# Designing a minibinder against a bacterial antibiotic biosynthesis monooxygenase

The target is an antibiotic biosynthesis monooxygenase from bacteria.

Target sequence: MIARVWRGWTAPDDADRYERLLRTEILPDIAAQSGEGFRGAAVYRRPDGDDVAFMTVLRFASMDAVRRFVGTDPQEAHVPPAARALLRRFEDEAAHYDVVVDNREQ

The binder is a helical miniprotein of 93 residues.

Starting sequence: NEKFDFEAARELLKNASVEELARLFIENFNPEESEDYYYVFSYYFVKQARRENPGVSEDEALEMFQRLAREVAEEHGLLEEFDELRRKIEAKR

The predicted pose of the binder on its target:
């Protein structure tokens, strides 16, 4: 199990709009496109200075599933233009972690 | 003003042509919701534009959305409202 972690930051006035776009359009789209290799998502937000930080955690069965999702170098961020327009800044790369403990599914 | 039901329309939006997406955006133009609608409709438009023409970059597709939406806005008598929305979005950058 792989966790793909990526962070972006919005202005405060755009935070709710970005969250809605993730919840209603982007994440459902990722789930539909990725098929069985996708295991779910979690999104966290917090105030961060003058910005609102978002951390998106996508879970995949394997690195092969990640490569099928990205279609390119797995470290490369996949940022739709609509999301990019709402982000003041974001990480150029996504980080991948082996999921070694996950007790949330209970 | 009634809000556009994106959840009910999701399959329509996923399968709509670029012309249909621009039309739906303007036909459902709501001044109070126009920023949200802009981002959602442009999301679907960029995906569809690149499906129709894989050689188009995401930035080129977004420019296409703005041009086509402006043409449709003019046909619907909403040109000033659309141009105001564009200025509002650009001022936030």
């Amino acid at each position: 199990m792989i966790a793909r972690v990526w962070r972006g930051w919005t202005a405060p006035d755009d935070a709710d709009r970005y969250e809605r776009l993730l919840r209603t359009e982007i994440l459902p789209d990722i789930a539909a496109q990725s098929g069985e290799g996708f295991r779910g998502a979690a999104v966290y937000r917090r105030p961060d200075g003058d910005d609102v930080a978002f951390m998106t955690v996508l879970r995949f069965a394997s690195m092969d599933a990640v490569r099928r999702f990205v279609g390119t170098d797995p470290q490369e961020a996949h940022v739709p233009p609509a999301a990019r327009a709402l982000l003041r800044r974001f990480e150029d790369e996504a980080a991948h972690y082996d999921v070694v403990v996950d007790n949330r599914e209970q | 003003n009634e809000k556009f039901d994106f959840e009910a329309a999701r399959e329509l939006l996923k399968n709509a042509s670029v012309e249909e997406l621009a039309r739906l955006f303007i036909e459902n133009f709501n001044p109070e919701e126009s920023e949200d609608y802009y981002y959602v409709f442009s999301y679907y438009f960029v995906k569809q534009a690149r499906r129709e023409n894989p050689g188009v970059s995401e930035d080129e597709a977004l420019e296409m959305f703005q041009r086509l939406a402006r043409e449709v806005a003019e046909e619907h008598g909403l040109l000033e409202e659309f141009d105001e929305l564009r200025r509002k979005i650009e001022a936030k950058r």

The site spans two stretches of the target. One is helical and mixes charged residues (Asp14, Arg17, Arg20, Glu25, Asp29) with Leu21, Thr24, Ile26 and Pro28. The other is nonpolar, running from loop residues Val79 and Pro80 into a helix bearing Pro81, Ala82, Ala85 and Leu86.

Every structure and effect on binding described here is computed rather than measured. Each variant is compared with its parent, the best design so far, and its changes carry forward only if it ranks better.

## R10E + D59M

What follows from reversing a charge in binder helix 1 and removing one in helix 4?

The variant ranks worse. Neither it nor the starting design can be placed reliably on the target, so contacts cannot explain the result.

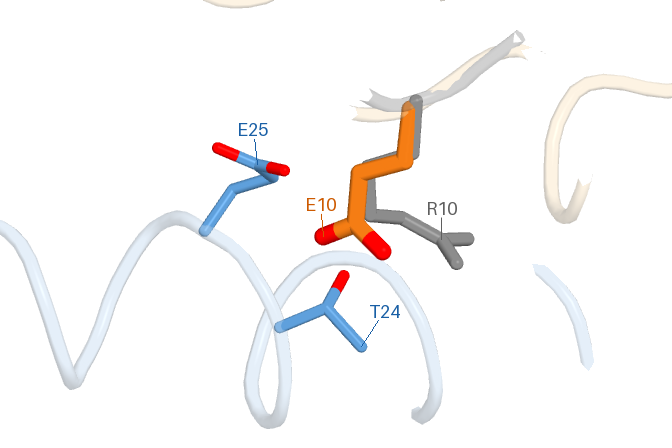
R10E near target Thr24 and Glu25, with the old binder overlaid on the new pose, the old side chain gray, the new one orange and target residues blue. Here and below, any dashes link polar atoms that lie close in one sampled model; the description keeps to bonds found in a majority of the models.

## Y39F + K47L

How does the binder fare when helix 3 loses a hydroxyl and a positive charge?

Predicted affinity is lower. Both changes make the helix more hydrophobic, and its position on the target remains uncertain.

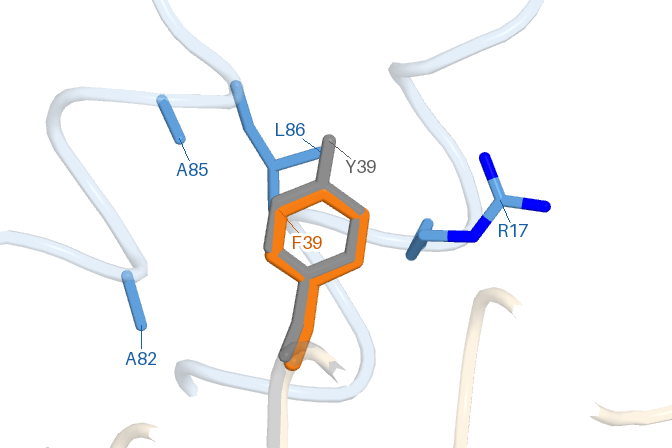
Y39F beside target Arg17, Ala82, Ala85 and Leu86.

## D36N + V46M

What if helix 3 trades an acid for its amide and a valine for a longer methionine?

The pair is predicted to impair binding. Without a trustworthy model of the complex, the cause stays open.

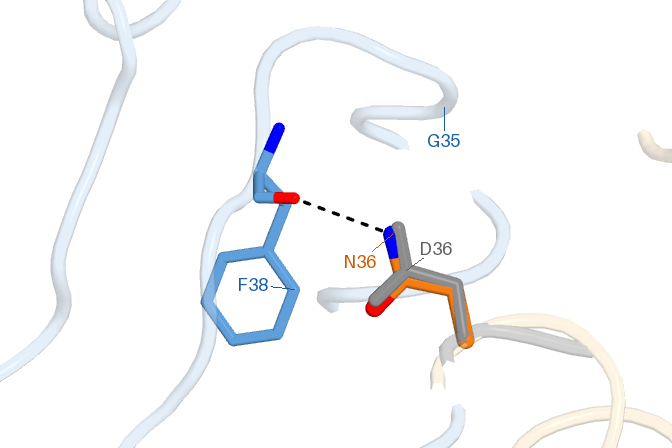
D36N with target Gly35 and Phe38, the old binder superimposed on the new pose.

## Y39M + V40K

What comes of placing methionine and lysine side by side in helix 3?

This variant underperforms in silico. A flexible chain replaces a ring and a positive charge appears next to it, but no dependable binding arrangement emerges.

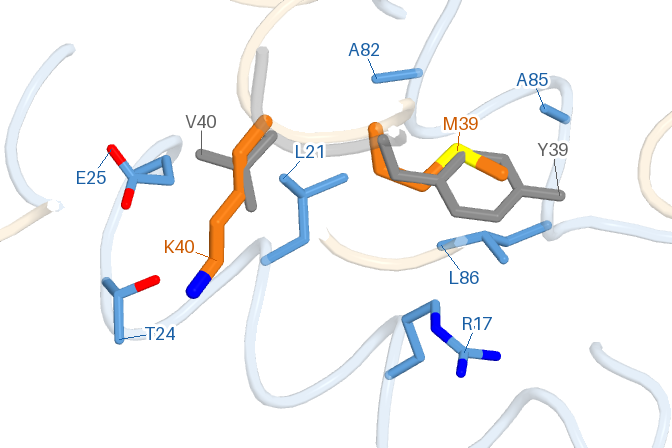
Y39M + V40K among target Arg17, Leu21, Glu25, Ala82 and Leu86.

## E35Y + E58I + K92H

How does replacing charged residues in three binder helices play out?

The predicted effect is negative. The docking is too uncertain to interpret, and none of the three changes can be singled out.

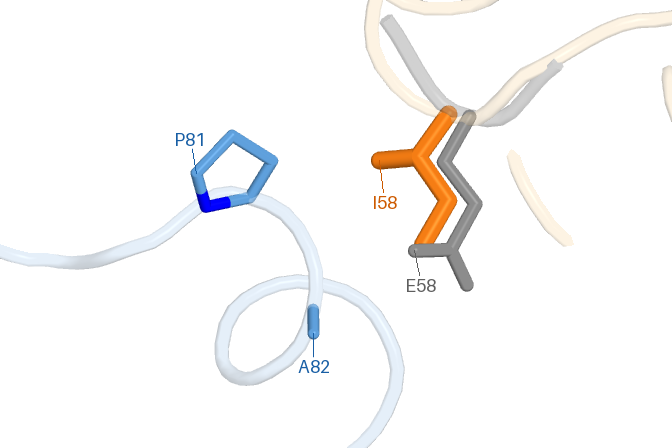
E58I near target Pro81 and Ala82, with the old binder laid over the new pose.

## R10Y + V46F + K47Q

What happens when the binder gains two aromatic rings and sheds two positive charges?

It ranks below the parent. Its placement is again unresolved, leaving no structural explanation.

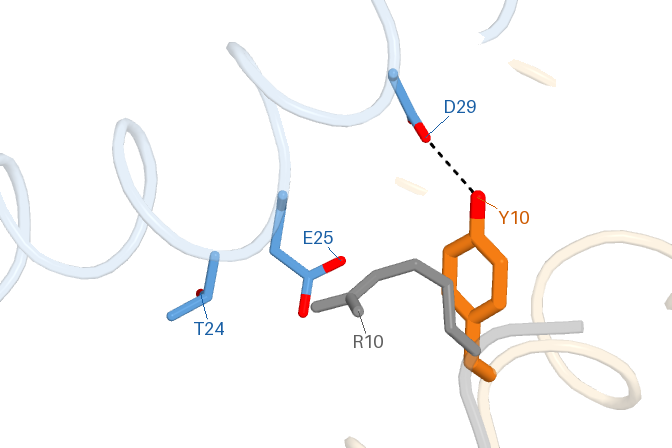
R10Y with target Thr24, Glu25 and Asp29.

## E35Q + D36N

What if two adjacent acids in helix 3 become amides?

Predicted affinity falls. These changes remove charge while roughly preserving shape, and they yield no reliable contacts to inspect.

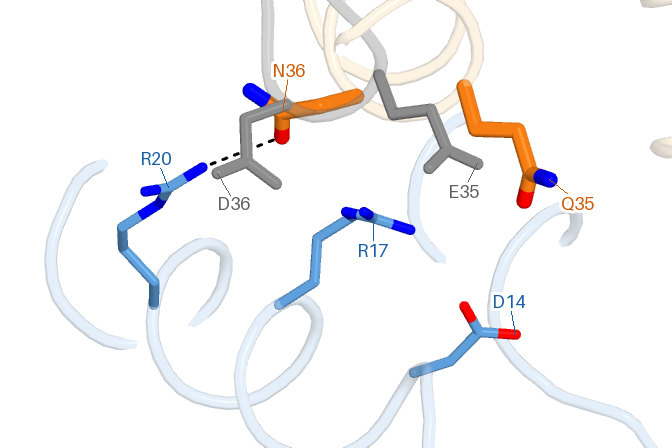
E35Q + D36N near target Asp14, Arg17 and Arg20.

## E35M + D36S

How do methionine and serine fare at the same two positions?

They underperform the parent in silico, with the binding mode still unsettled. Every variant replacing binder Asp36 so far ranks worse, though always with a second change present.

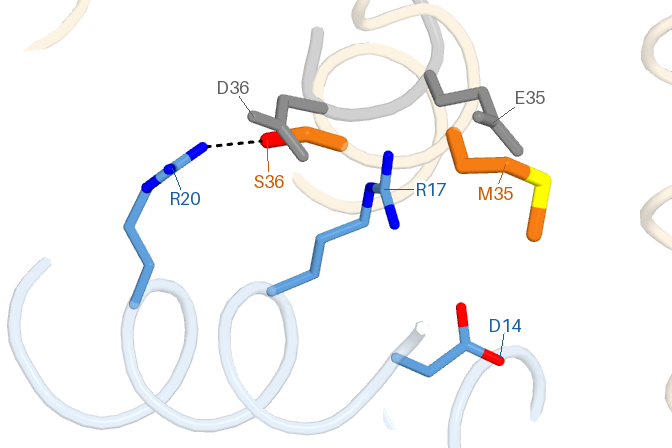
E35M + D36S beside target Asp14, Arg17 and Arg20.

## Y39L + V40M

What comes of placing leucine and methionine side by side in helix 3?

The pair is predicted to improve binding, and this variant becomes the parent. The complex can now be modelled with confidence: binder Leu39 rests against target Arg17, Ala82 and Leu86, while binder Met40 lies along target Glu25.

Leucine plausibly suits the small nonpolar patch, and methionine may cover the carbon portion of the glutamate. Since the changes arrive together, their separate contributions are unknown.

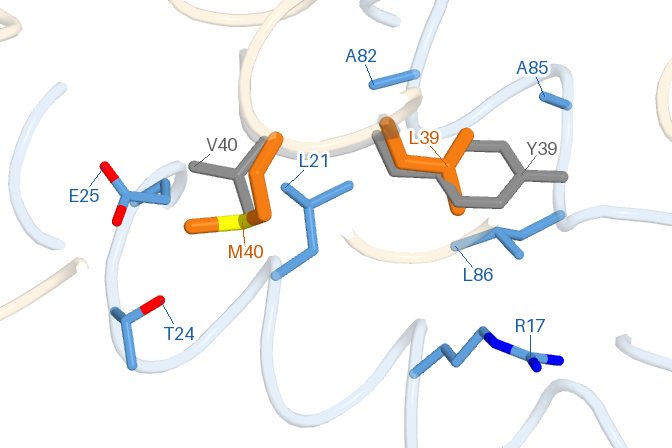
Y39L + V40M among target Arg17, Leu21, Glu25, Ala82 and Leu86.

## K14Q + E35W + E58D

What is the effect of a glutamine in helix 1, a tryptophan in helix 3 and a shorter acid in helix 4?

Predicted affinity is higher, and all three changes carry forward. Binder Gln14 hydrogen-bonds to target Asp29, where lysine had no lasting contact. Binder position 35 gives up a salt bridge to target Arg17 and instead lays its new ring against Arg17 and Ala85. Binder Asp58 still touches target Pro81 but loses the glutamate's hydrogen bond and packing with target His78.

Elsewhere, binder Lys92 loses its salt bridge to target Asp14, and two like-charge pairings disappear: binder Lys92 with target Arg17, and binder Arg93 with target Arg84. Broader packing and reduced repulsion may outweigh the lost bonds.

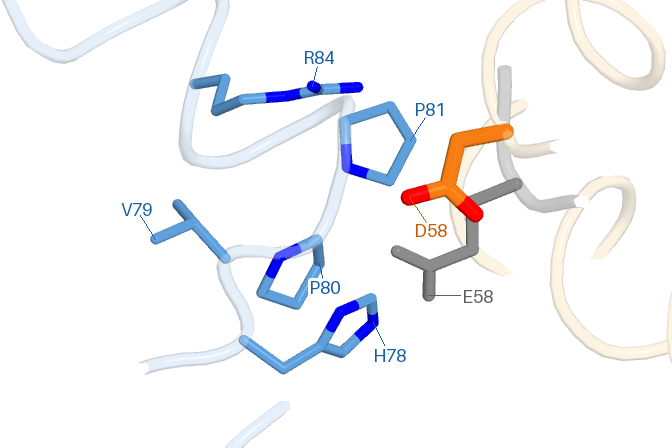
E58D beside target His78, Pro80, Pro81 and Arg84.

## R10K + L62M

How do two conservative swaps, in helices 1 and 4, affect the design?

The predicted effect is positive, making this the new parent. Binder Lys10 keeps arginine's hydrogen bond to the target Thr24 backbone and its salt bridge to target Glu25, but not the bridge to Asp29. Binder Met62 meets target Pro81, as leucine did.

Binder Trp35 adds a hydrogen bond to target Asp14 and contact with Leu86. Binder Lys92 regains its bridge to target Asp14, while binder Gln14 lets go of target Asp29. The changed residues gain no partners themselves, so the benefit may come from the interface settling differently.

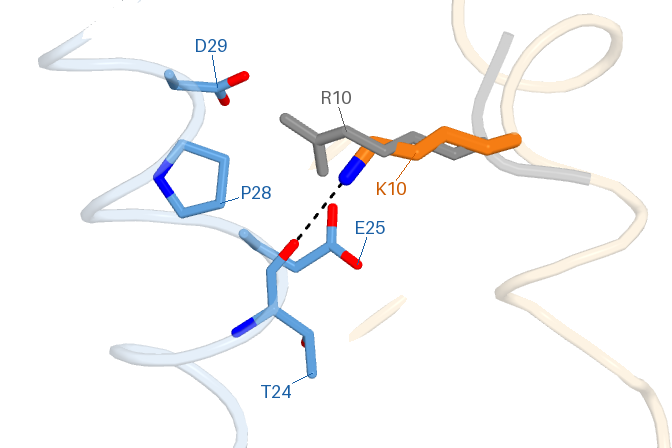
R10K with target Thr24, Glu25, Pro28 and Asp29.

## W35E + M40V + M62L

What if three binder positions return to their starting residues?

The variant ranks far worse. Binder Glu35 forms a salt bridge with target Arg17 but lacks tryptophan's contacts with Asp14, Ala85 and Leu86. Binder Val40 still touches target Glu25, whereas binder Leu62 only grazes target Pro81. Binder Tyr43 also parts from target Leu21, and binder Lys92 nears the like-charged target Arg17.

Thinner packing is a likely cause, and a restored bond from binder Gln14 to target Asp29 does not make up for it.

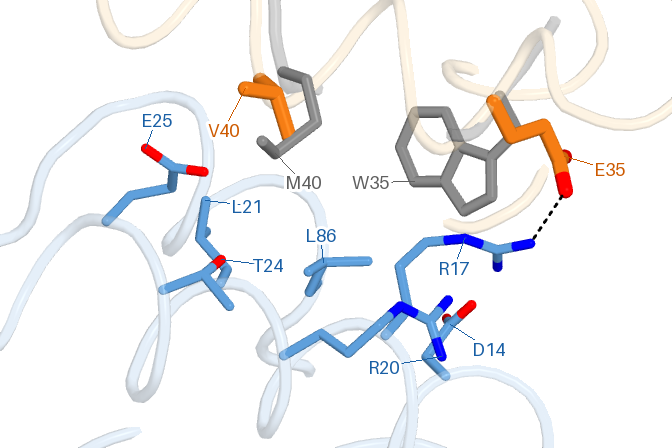
W35E + M40V among target Asp14, Arg17, Leu21, Glu25 and Leu86.

## A16G + W35E

How does glutamate at position 35 fare alongside a glycine in a binder loop?

The combination is predicted to impair binding. Binder residue 16 has no persistent target contact in either form. Binder Glu35 again exchanges tryptophan's wider contacts for a bridge to target Arg17, and binder Tyr43 draws away from target Leu21, Glu25 and Ala82.

This suggests that tryptophan helps seat helix 3, although added loop flexibility from glycine could also matter.

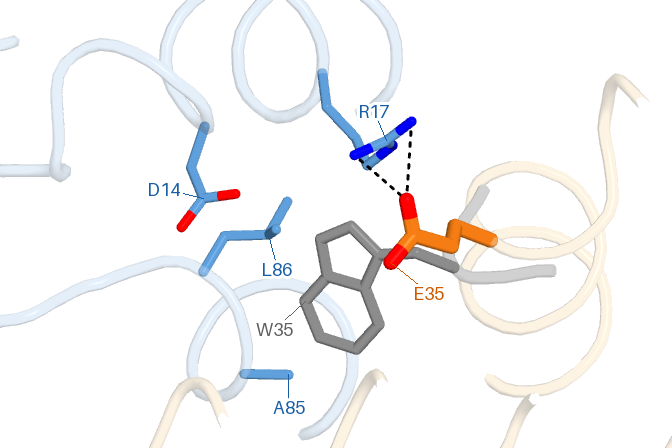
W35E beside target Asp14, Arg17, Ala85 and Leu86.

## M40Q + Y44L + K92H

What results from glutamine and leucine in helix 3, together with histidine in helix 5?

Predicted affinity is lower. Binder Gln40 gains a hydrogen bond to target Glu25, but binder Leu44 loses tyrosine's bond to that acid and scarcely reaches it. Binder His92 offers target Asp14 a hydrogen bond in place of a salt bridge.

Binder Lys10 also releases target Thr24 and Glu25, and binder Trp35 leaves target Ala85. The new bond apparently cannot replace the network around target Glu25.

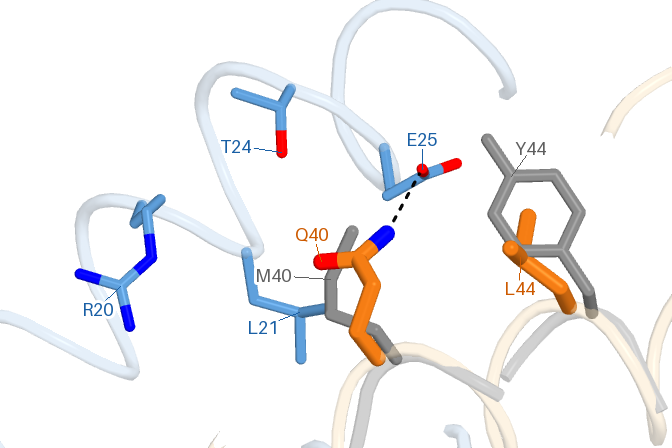
M40Q + Y44L near target Arg20, Leu21, Thr24 and Glu25.

## Y43M + M62E

What happens with methionine at binder position 43 and glutamate at 62?

The predicted effect is strongly negative. In the parent, binder Tyr43 spans both stretches of the site, touching target Leu21, Glu25, Ile26, Pro80 and Ala82 and hydrogen-bonding to Asp29. Binder Met62 sits against target Pro81.

The variant can no longer be placed reliably, so its contacts are unknown. Removing a central ring and putting a charge near nonpolar proline are both plausible causes.

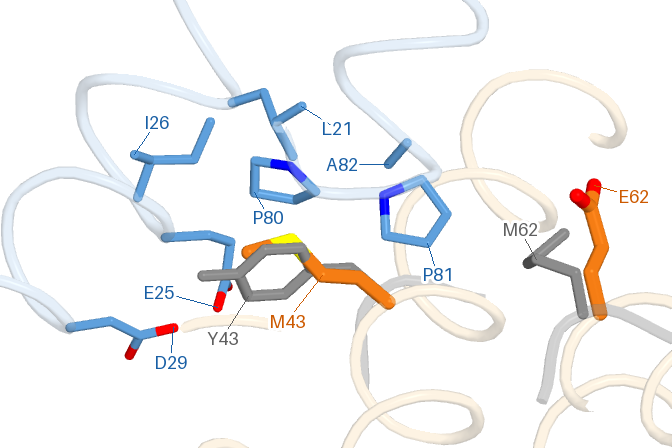
Y43M + M62E with target Leu21, Ile26, Asp29, Pro80 and Pro81.

## L39Y + Y43W

How does the design respond to two larger side chains in helix 3?

It underperforms by a wide margin in silico. Binder Trp43 keeps much of tyrosine's packing but loses target Leu21 and hydrogen-bonds to target Glu25 instead of Asp29. Binder Lys10 loses its bridge to that same glutamate. Binder Tyr39 retains target Ala82 and Leu86 and adds Arg17.

The extra bulk may disturb the fit and the polar pairings around it.

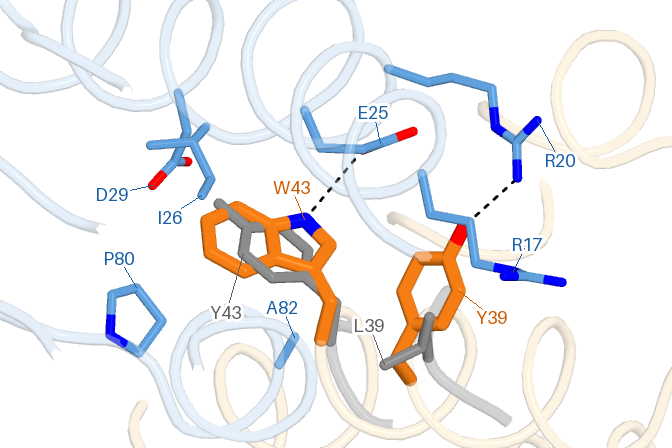
L39Y + Y43W among target Arg17, Glu25, Ile26, Asp29 and Ala82.

## K10T + K47M

What if two binder lysines give way to uncharged residues?

Predicted affinity is much lower. Binder Thr10 keeps neither of lysine's links to target Thr24 and Glu25. Binder Met47 merely brushes target Asp29 and Gln33, where lysine formed a salt bridge with Asp29. Binder Trp35 also loses target Asp14 and Ala85, and binder Leu39 loses target Ala82.

This acidic part of the target seems to favor long, positively charged partners.

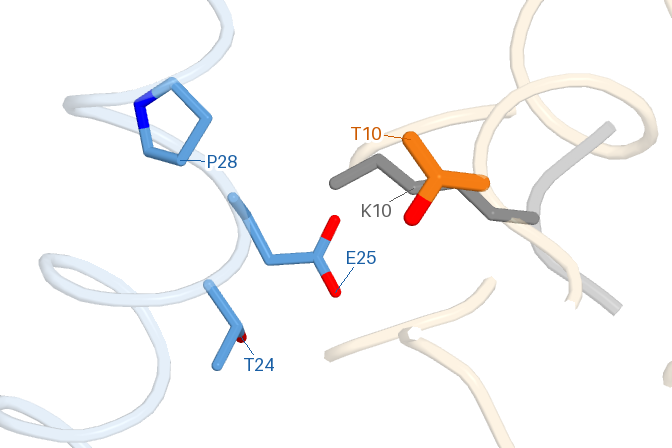
K10T beside target Thr24, Glu25 and Pro28.

## V46F + D58A

What comes of enlarging binder residue 46 while trimming residue 58?

The variant ranks worse. Both positions touch target Pro81 before and after, and binder Asp59 gains a salt bridge to target Arg84, so the contacts do not account for the decline.

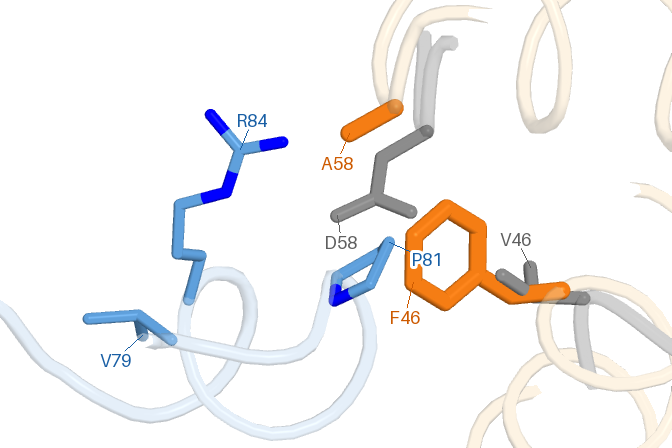
V46F + D58A near target Val79, Pro81 and Arg84.

## W35L + L39Y + M40V

How does leucine at position 35 fare with the starting residues at 39 and 40?

The trio is predicted to impair binding greatly. Of tryptophan's target partners, binder Leu35 keeps only Arg17. Binder Tyr39 and Val40 preserve their positions' contacts, but binder Tyr43 loses target Leu21 and Ala82.

Every replacement of binder Trp35 coincides with reduced packing by binder Tyr43, hinting that the two support each other, though no variant changes Trp35 alone.

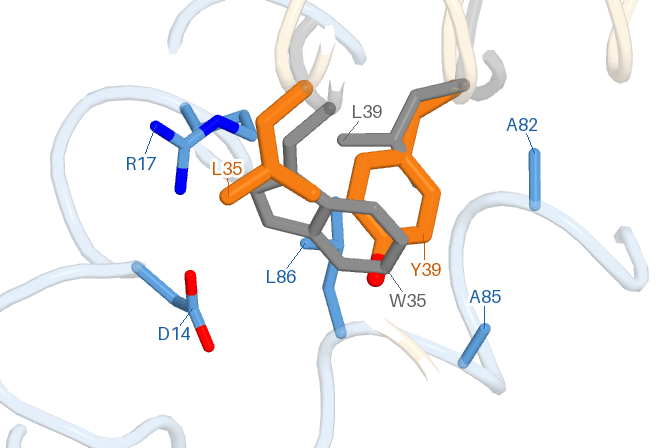
W35L + L39Y with target Asp14, Arg17, Ala82, Ala85 and Leu86.

## R10K + K14Q + E35W + Y39L + V40M + E58D + L62M

The best design is the R10K + L62M variant, which inherits Y39L + V40M and K14Q + E35W + E58D. It ranks far better than the start, and its interface is predicted with confidence.

Final sequence: NEKFDFEAAKELLQNASVEELARLFIENFNPEESWDYYLMFSYYFVKQARRENPGVSDDEAMEMFQRLAREVAEEHGLLEEFDELRRKIEAKR

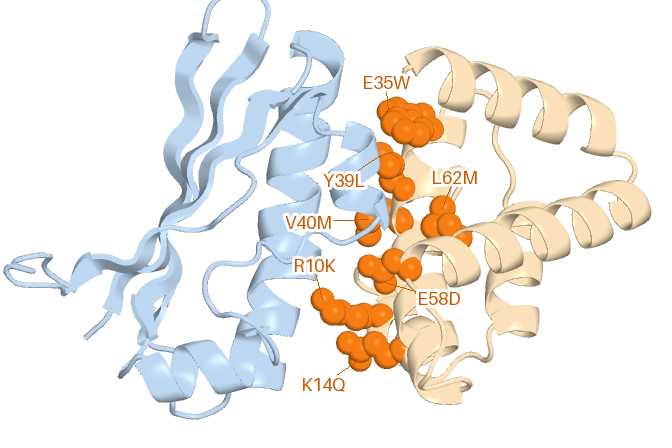
The final complex, with the target pale blue, the binder pale orange and side chains that differ from the start as orange spheres.

## What this target wants from a binder

The predictions favor an interface carried by binder helix 3, although each position's role is inferred from combined changes. Tyrosine at 43 spans the site and bonds to target Asp29. Tryptophan at 35 covers target Arg17, Ala85 and Leu86 while bonding to Asp14. Nonaromatic hydrophobic residues fill in around them: leucine at 39, methionine at 40, and valine at 46 and methionine at 62, which join binder Asp58 around target Pro81.

The favored polar residues complement the target's charges. Binder Lys10, Lys47 and Lys92 pair with target Glu25, Asp29 and Asp14, respectively. Binder Asp36 pairs with target Arg17 and Arg20, and binder Tyr44 hydrogen-bonds to target Glu25.

The predictions disfavor variants that remove those lysines, replace binder Trp35, Tyr43 or Tyr44, put aromatic rings at 39 or 46, or place an acid at 62. An added salt bridge or hydrogen bond is a poor guide by itself, since several lower-ranking variants gain one.